# Fitting a nanobody to a NIPSNAP protein

How does a binder grip a surface where oily patches lie among positive charges? Nonpolar groups favor burial, while lysines and arginines need water or a polar partner. That was the problem posed by this site on the NIPSNAP protein of Gracilibacillus orientalis. Every structure and outcome here was computed, so all that is said about binding is prediction rather than measurement.

The target sequence: MIYRRKMYNVDPSILDDFNEHFNKTLLPTQLKYGSRLVGRWMTKKDNGIMEIFAIWEYDNYENYEIIENKVKSDEEHVKRVQNWHKKNGWKRKTQRNIL

The starting nanobody: QVQLQESGGGLVQAGGSLRLSCAASGSISNILIMGWYRQAPGKQRELVAHSTDDGITNYADSVKGRFTISRDNAKNTVYLQMNSLKPEDTAVYYCNAFKLNNDLRPDNYWGQGTQVTVSS

Computed backbone of the complex, before any changes:
Amino acid sequence: MIYRRKMYNVDPSILDDFNEHFNKTLLPTQLKYGSRLVGRWMTKKDNGIMEIFAIWEYDNYENYEIIENKVKSDEEHVKRVQNWHKKNGWKRKTQRNIL
Amino acid sequence: QVQLQESGGGLVQAGGSLRLSCAASGSISNILIMGWYRQAPGKQRELVAHSTDDGITNYADSVKGRFTISRDNAKNTVYLQMNSLKPEDTAVYYCNAFKLNNDLRPDNYWGQGTQVTVSS
């Protein structure tokens, strides 16, 4: 078993849109190709930025790489991600990009 | 890597006009948004205008009706036509490119900035 931790710093002004994007786009595609979600958590930092992190489970590194290649090759998924960022993602005020 | 080359800044009298240009080079595929931010002394960098790769534009309220952004996707170049300039428009203007990398991770690239000074 291997675990991947993903961490995001999210401006509060786009938090609801990001959570919707996760639930409607990111999560379904990951599940479709075999990623397993252990959990997803959010905390508010002192500067008002929302820290979101998720832990994903995979059988091994080879399985993780196969799944990620399938996700990146899903053209409909890639288009949905691009469209979301054109609408919402440019509004980020943090210096750190985490995806 | 994306490199951004800005031009067109300078000194102009209030009521005047300037046109800024910014050309992107390097790994320029999948630049989703190009645009302009500005930073006046003692202030945070703020959006002025941007254009998506499919032609959607957005403007700061303070520049609507005075500034026009345009984009040439074939040249990966963005332009900012600034009309009816005010002293309050005095700032360093930064070109910005917003791109998704191979991992679908957003990255921002910035130009060096060009000074715009509007005298009364």
């Amino acid at each position: 078993m291997i675990y991947r931790r993903k961490m995001y710093n999210v401006d509060p002004s786009i938090l609801d849109d990001f959570n919707e994007h996760f639930n409607k786009t990111l999560l379904p595609t990951q599940l479709k190709y075999g990623s397993r979600l252990v959990g997803r958590w959010m905390t508010k930092k002192d500067n008002g930025i929302m820290e979101i992190f998720a832990i994903w489970e995979y059988d091994n590194y080879e399985n993780y790489e196969i799944i990620e290649n399938k996700v990146k090759s899903d053209e409909e998924h890639v288009k949905r991600v691009q469209n979301w960022h054109k609408k919402n993602g440019w509004k980020r005020k943090t210096q750190r990009n985490i995806l | 890597q994306v490199q951004l080359q800005e031009s067109g800044g300078g000194l102009v009298q209030a009521g005047g006009s300037l046109r800024l240009s910014c050309a992107a080079s390097g790994s320029i595929s999948n630049i989703l948004i190009m645009g302009w931010y500005r930073q006046a002394p003692g202030k945070q960098r703020e959006l002025v205008a941007h254009s998506t790769d499919d032609g959607i534009t957005n403007y700061a309220d303070s520049v609507k009706g005075r500034f026009t952004i345009s984009r040439d996707n074939a040249k990966n170049t963005v332009y900012l036509q600034m009309n009816s300039l005010k002293p309050e428009d005095t700032a360093v203007y930064y070109c910005n490119a917003f791109k998704l990398n191979n991992d679908l991770r957003p990255d921002n690239y910035w130009g060096q900035g060009t000074q715009v000074t509007v005298s009364s």

Numbering runs sequentially along each chain, not by an antibody scheme. In each trial, a script made swaps in the best binder so far, the parent sequence.

## Asp103Glu

Asp103Glu scored above the starting nanobody and became the parent sequence. In the binder's CDR3 loop, aspartate had formed a salt bridge with target Lys72. Glutamate paired with target Arg4 instead, suggesting that one extra carbon brought the charge to a better partner.

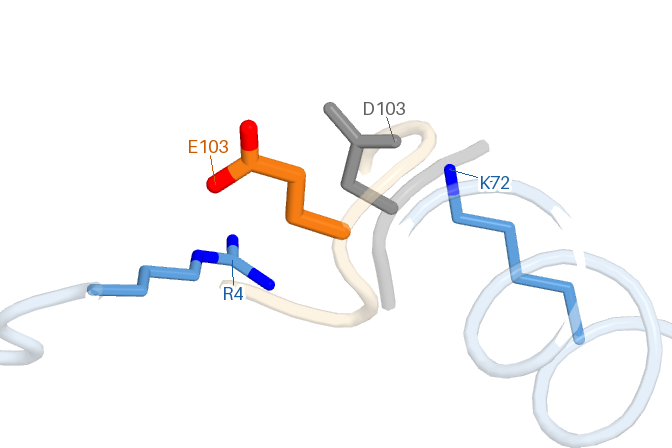
Asp103Glu near target Arg4 and Lys72, with the old side chain gray, the new one orange and target residues blue. Each close-up shows one of several predicted models, with close polar atoms joined by dashes; the discussion ignores those that don't recur across predictions.

## Ile33Glu + Asp54Tyr

Ile33Glu + Asp54Tyr fell far below the parent sequence. Ile33 in CDR1 had rested against target Lys86, while Asp54 in CDR2 had paired with its charge. The variant had no reliable placement, perhaps because both kinds of contact were disturbed together.

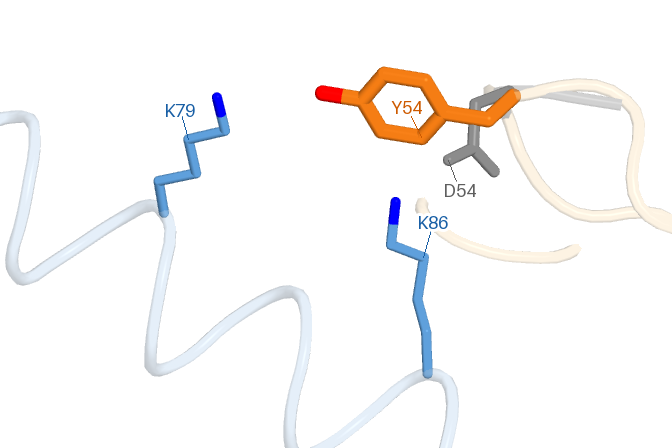
Asp54Tyr overlaid on the earlier pose, near target Lys79 and Lys86.

## Arg105Leu

Arg105Leu scored below the parent sequence. This CDR3 arginine had hydrogen-bonded to the target's Met7 backbone and Tyr8, and lain against that tyrosine. Leucine, whose side chain cannot hydrogen-bond, kept no consistent contact, and the binder shifted.

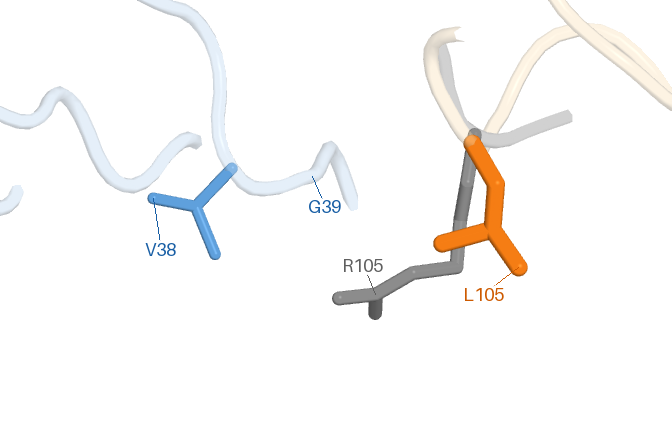
Arg105Leu near target Val38 and Gly39, with the old binder overlaid on the new pose.

## Asn30Asp + Leu32Pro + Leu100Tyr

With Asn30Asp + Leu32Pro + Leu100Tyr, the design scored far lower. In CDR1, Asn30 had grazed target Gln82, and Leu32 had covered Gln82 and Lys86. In CDR3, Leu100 had met target Val81, Gln82 and His85. No dependable pose emerged, possibly because both leucines facing that helix were gone.

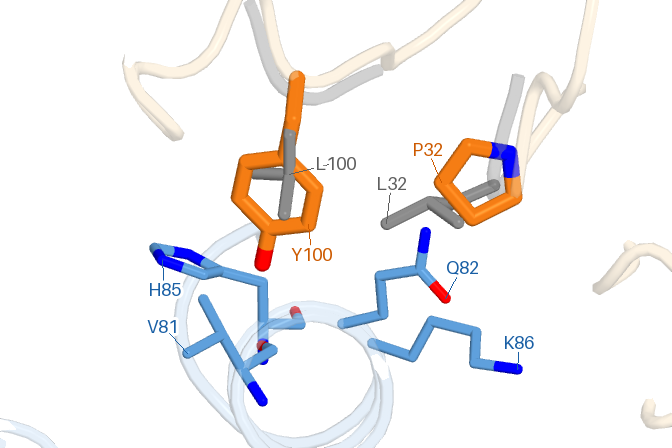
Leu100Tyr and Leu32Pro overlaid on the earlier pose, near target Val81, Gln82, His85 and Lys86.

## Leu32Gly + Asn58Asp

Leu32Gly + Asn58Asp came in below the parent sequence. Glycine gave up the leucine's hold on target Gln82 and Lys86. CDR2 position 58, formerly brushing target Trp90, formed a salt bridge with the target's Lys32 in a different pose, which apparently did not compensate.

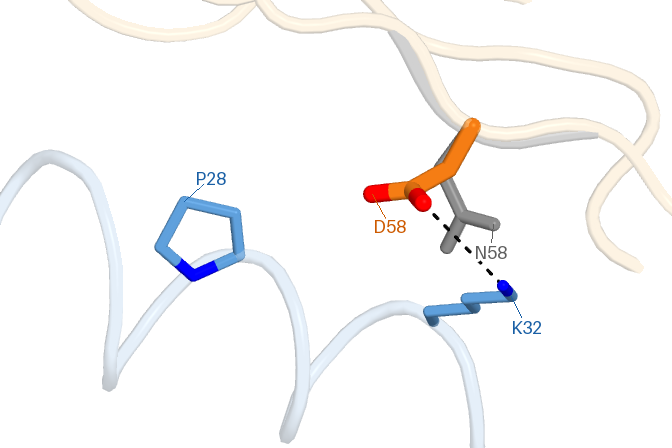
Asn58Asp near target Pro28 and Lys32, with the old binder overlaid on the new pose.

## Leu32Glu + Leu104Arg + Asn108Ser

Leu32Glu + Leu104Arg + Asn108Ser scored far beneath the parent sequence. Besides replacing Leu32, it changed two CDR3 residues: Leu104, which had covered target Val78 and Val81, and Asn108, which had skimmed target Arg92. The pose became uncertain, and offering a charge to two valines was one plausible cause.

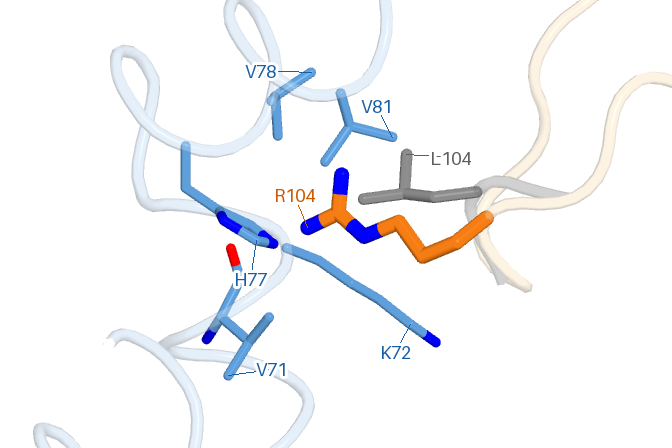
Leu104Arg overlaid on the earlier pose, near target Lys72, Val78 and Val81.

## Arg105Phe

Arg105Phe also scored below the parent sequence. The ring settled against target Gln95, abandoning the arginine's bonds to Met7 and Tyr8. Two separate nonpolar replacements now suggested that this position needed a polar tip.

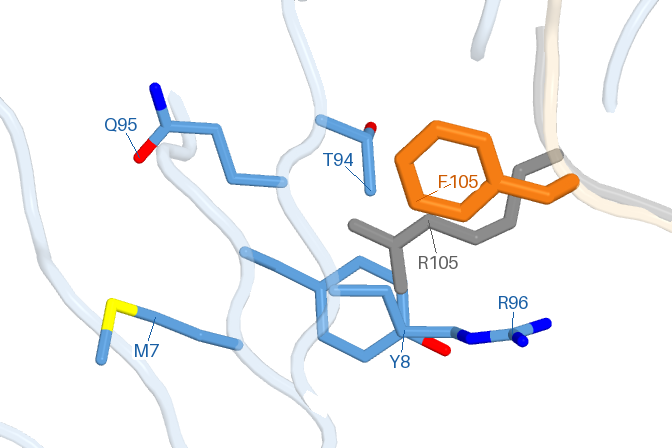
Arg105Phe near target Met7, Tyr8 and Gln95.

## Phe98Met + Leu104Phe + Pro106Lys

The CDR3 trio Phe98Met + Leu104Phe + Pro106Lys scored lower than the parent sequence. Phe98 and Pro106 had both leaned on target His85. In a shifted pose, methionine only grazed it, and lysine bonded to the target's Gly89 backbone instead. Phe104 kept both target valines and added Lys72, so the weakened hold on His85 seemed the likelier cost.

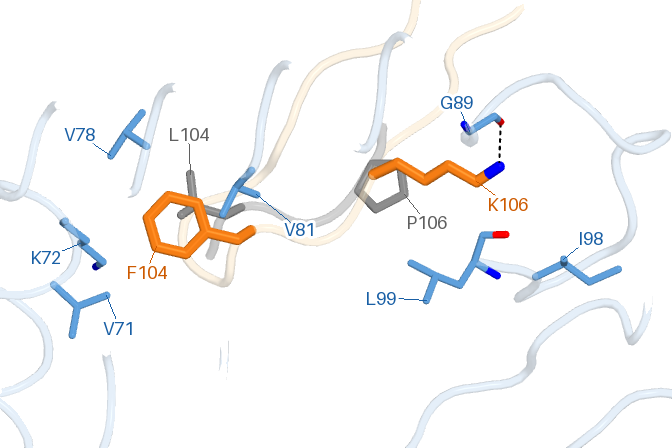
Leu104Phe and Pro106Lys near target Lys72, Val78, Val81 and Gly89.

## Asp53Trp + Pro106Asn

Asp53Trp + Pro106Asn landed far below the parent sequence. It removed a CDR2 salt bridge to target Lys86 and the proline beside target His85, leaving no trustworthy pose. Lost charge pairing or a looser loop could have been responsible.

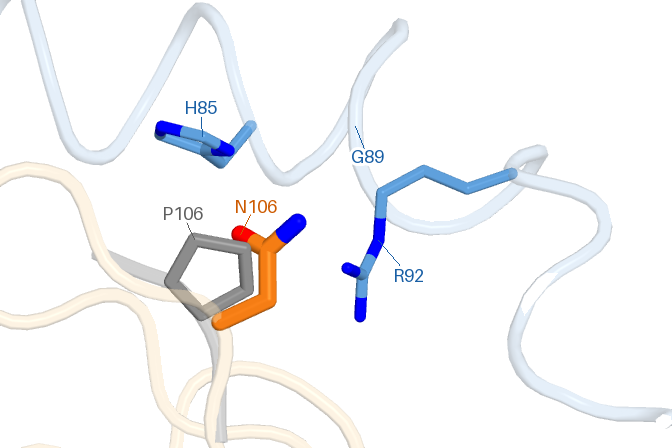
Pro106Asn overlaid on the earlier pose, near target His85, Gly89 and Arg92.

## Asn102His + Arg105Gln + Asn108Asp

Asn102His + Arg105Gln + Asn108Asp scored above the parent sequence, and all three CDR3 swaps were kept. Histidine, like asparagine, merely brushed target Lys72. Gln105 lost the bond to target Met7 but kept the one to Tyr8 and lay against Tyr8 and Lys6. Asp108 turned a glancing contact with target Arg92 into a salt bridge.

Nearby, binder Glu103 gained a hydrogen bond to target Tyr64, and Pro106 moved from target His85 to Tyr8. Less positive charge plausibly suited this basic surface, though no swap could be credited alone.

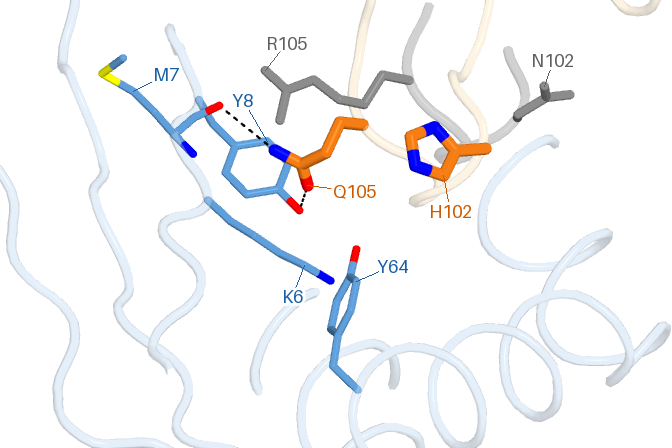
Arg105Gln and Asn102His near target Lys6, Met7, Tyr8 and Tyr64.

## Asn96Asp + Leu100Phe + Leu104Val

Asn96Asp + Leu100Phe + Leu104Val scored far below the new parent sequence. CDR3 position 96 traded a faint contact with target Arg92 for a salt bridge to Lys93, and Phe100 kept the leucine's partners. However, the shorter Val104 left target Val78 and Val81, only grazing Arg4. The pose shifted and bonds to target Tyr64 and Tyr8 disappeared, perhaps outweighing the new bridge.

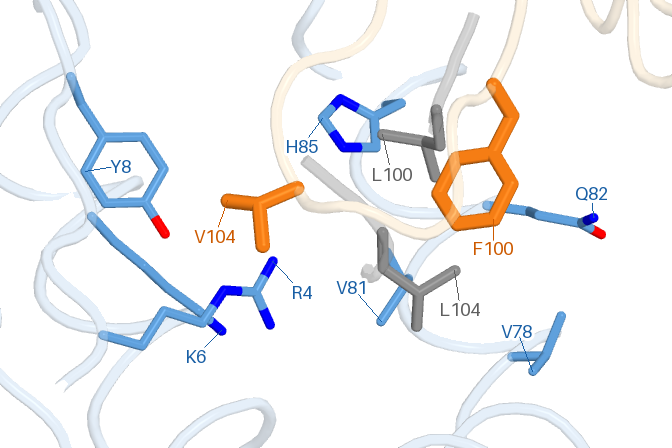
Leu100Phe and Leu104Val near target Arg4, Val78, Val81 and His85.

## Met34Ile + Asn96Asp

Met34Ile + Asn96Asp rose above the parent sequence and replaced it. Binder Asp96 again bridged to target Lys93, this time with both CDR3 leucines present. CDR1 position 34 had no stable target contact before or after, making the bridge the likelier contributor, though an internal effect remained possible. Binder Trp110 also reached target Arg96, while Leu100 lost target Val81 and Gln105 lost its hydrogen bond to Tyr8.

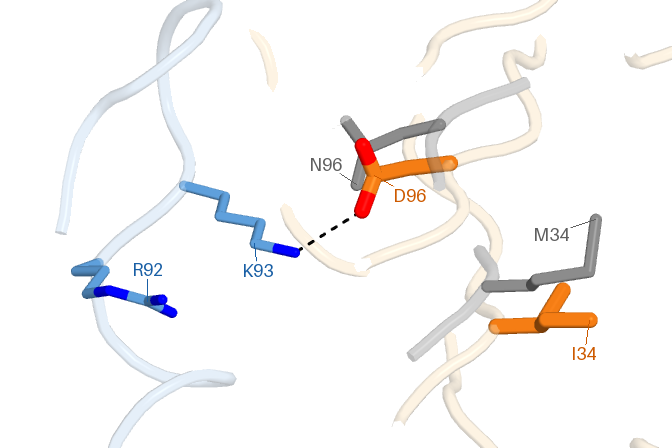
Asn96Asp and Met34Ile, with target Arg92 and Lys93.

## Leu32Ala + Asp96Glu

For Leu32Ala + Asp96Glu, the result was far below the parent sequence. Alanine touched target Lys86 in place of Gln82, and glutamate preserved the bridge to target Lys93. Elsewhere, contacts from binder Glu103, Leu104 and Gln105 were lost, hinting that CDR3 sat less well.

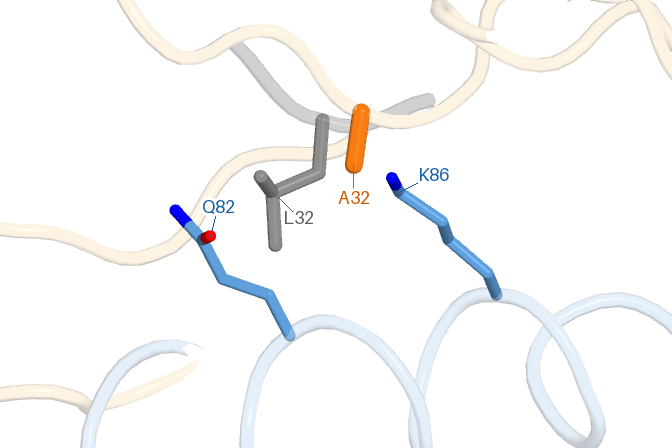
Leu32Ala near target Gln82 and Lys86.

## Asn58Leu + Leu104Phe

Asn58Leu + Leu104Phe scored far under the parent sequence. Leu58 made firmer contact with target Trp90, and Phe104 again added target Lys72 to the two valines. Yet neighboring CDR3 residues lost contacts with target Tyr64, Lys6 and Tyr8. The larger ring may have gained surface at their expense.

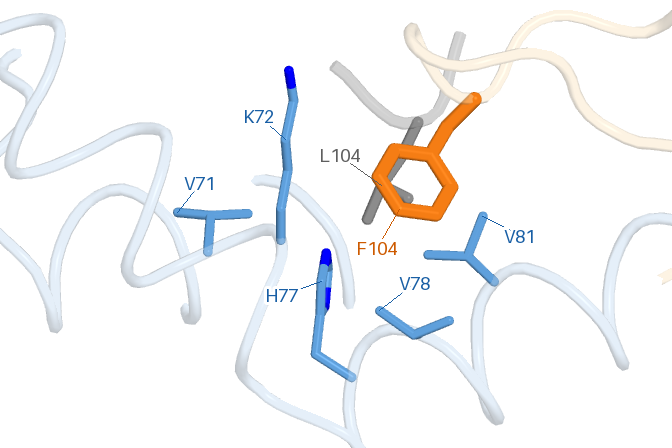
Leu104Phe near target Lys72, Val78 and Val81.

## Glu103Asp + Asp108Glu

Glu103Asp + Asp108Glu scored below the parent sequence. Glu103 had engaged target Arg4, Lys6 and Tyr64, despite the like charge of nearby Glu68. Aspartate only skimmed Arg4 and Glu68. Position 108, by then paired with target Lys93, switched to Arg92. As in the first trial, reach at 103 appeared to matter.

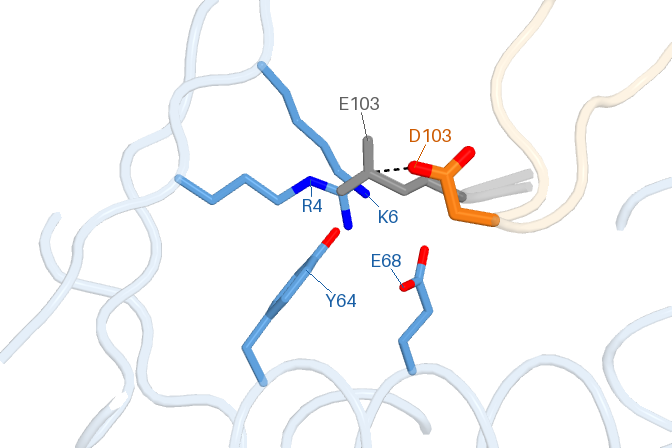
Glu103Asp near target Arg4, Lys6, Tyr64 and Glu68.

## Leu32His + Thr52Asp + Phe98Asn

Leu32His + Thr52Asp + Phe98Asn dropped far below the parent sequence. The old side chains had rested on target Gln82, Lys86 and His85, respectively. With more polar groups at all three positions, no credible pose appeared. Even an acid at CDR2 position 52, beside the lysine, did not rescue the combination.

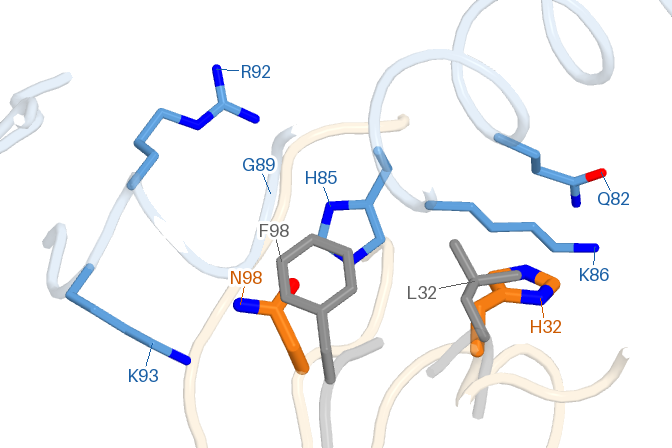
Phe98Asn and Leu32His overlaid on the earlier pose, near target Gln82, His85 and Lys86.

## His50Val + Phe98Met

His50Val + Phe98Met scored above the parent sequence and was carried forward. Valine in CDR2 kept the histidine's contact with target Trp90, and methionine kept the phenylalanine's with target His85. Binder Ile33 gained contact with Trp90, and Trp110 with target Lys93. Less bulky nonpolar groups may have let the surfaces settle together. Methionine had fared differently alongside other swaps, so its value probably depended on context.

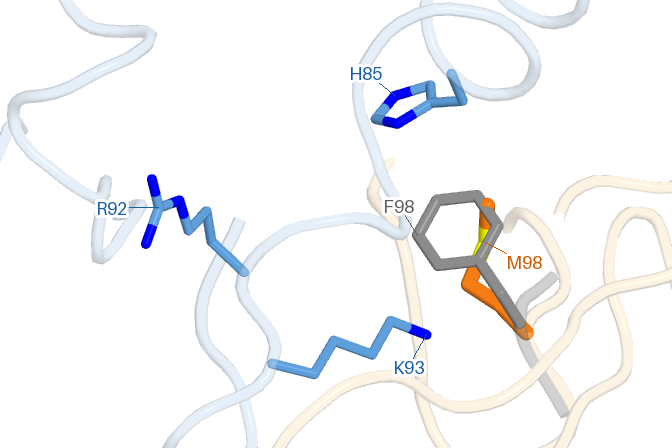
Phe98Met near target His85, Arg92 and Lys93.

## Met98Leu + Gln105Arg

Met98Leu + Gln105Arg scored far below this parent sequence. Leucine left target His85 for Gly89. Arginine recovered its bonds to target Met7 and Tyr8, but positions 103 and 105 both stopped resting against target Lys6. Losing His85 or returning positive charge to this region could explain the drop.

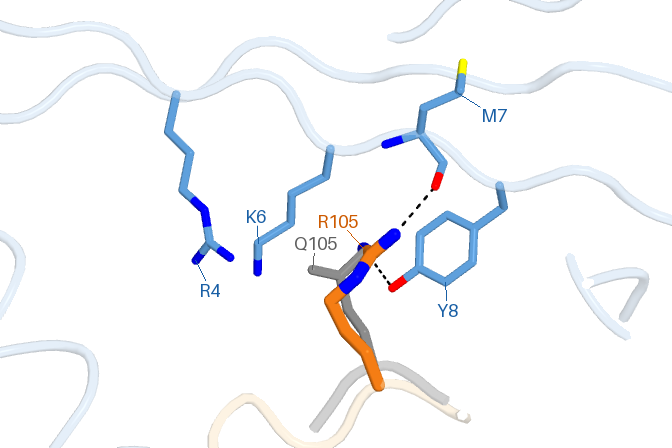
Gln105Arg near target Arg4, Lys6, Met7 and Tyr8.

## Met98Tyr + Pro106Trp

Met98Tyr + Pro106Trp came out far below the parent sequence. Tyrosine retained target His85, adding a hydrogen bond to it and contact with Gly89. Tryptophan kept His85 but exchanged target Tyr8 for Val81 and Gln82. Meanwhile, binder Ile33 and Thr52 lost target Lys86, suggesting that the bulky rings disturbed the fit elsewhere.

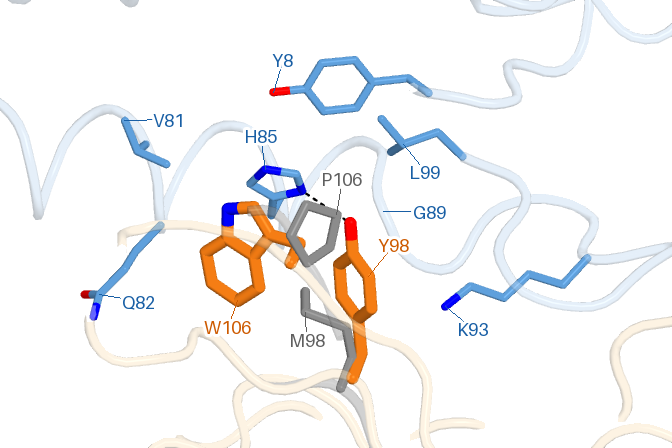
Pro106Trp and Met98Tyr near target Tyr8, Val81, Gln82 and His85.

## The resulting design

The best design carried Met34Ile + His50Val + Asn96Asp + Phe98Met + Asn102His + Asp103Glu + Arg105Gln + Asn108Asp. It scored far above the start, with a confidently predicted interface.

Its sequence: QVQLQESGGGLVQAGGSLRLSCAASGSISNILIIGWYRQAPGKQRELVAVSTDDGITNYADSVKGRFTISRDNAKNTVYLQMNSLKPEDTAVYYCDAMKLNHELQPDDYWGQGTQVTVSS

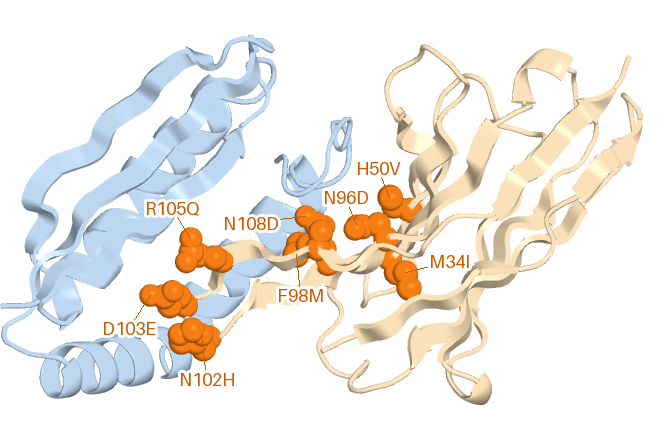
The final complex, with the target pale blue, the binder pale orange and side chains changed from the start as orange spheres.

## What this target wants

The predictions favored acids placed within reach of the target's positive charges: binder Asp53 and Asp54 at Lys86, Asp96 and Asp108 at Lys93, and the longer Glu103 at Arg4, Lys6 and Tyr64. Position 105, beside target Lys6 and Tyr8, did best in designs with neutral, polar glutamine.

Between those charges, they favored moderately sized nonpolar side chains. Binder Leu32 and Leu100 covered the target helix around Gln82, Leu104 covered Val78 and Val81, and Met98 and Pro106 met His85. Binder Ile33, Leu47 and Val50 gathered around target Trp90.

They disfavored nonpolar replacements at 105 and every combination that replaced Leu32, Leu100, Leu104 or Pro106, although those four were never tested singly. Larger rings and new salt bridges were best avoided when they came at the cost of existing contacts.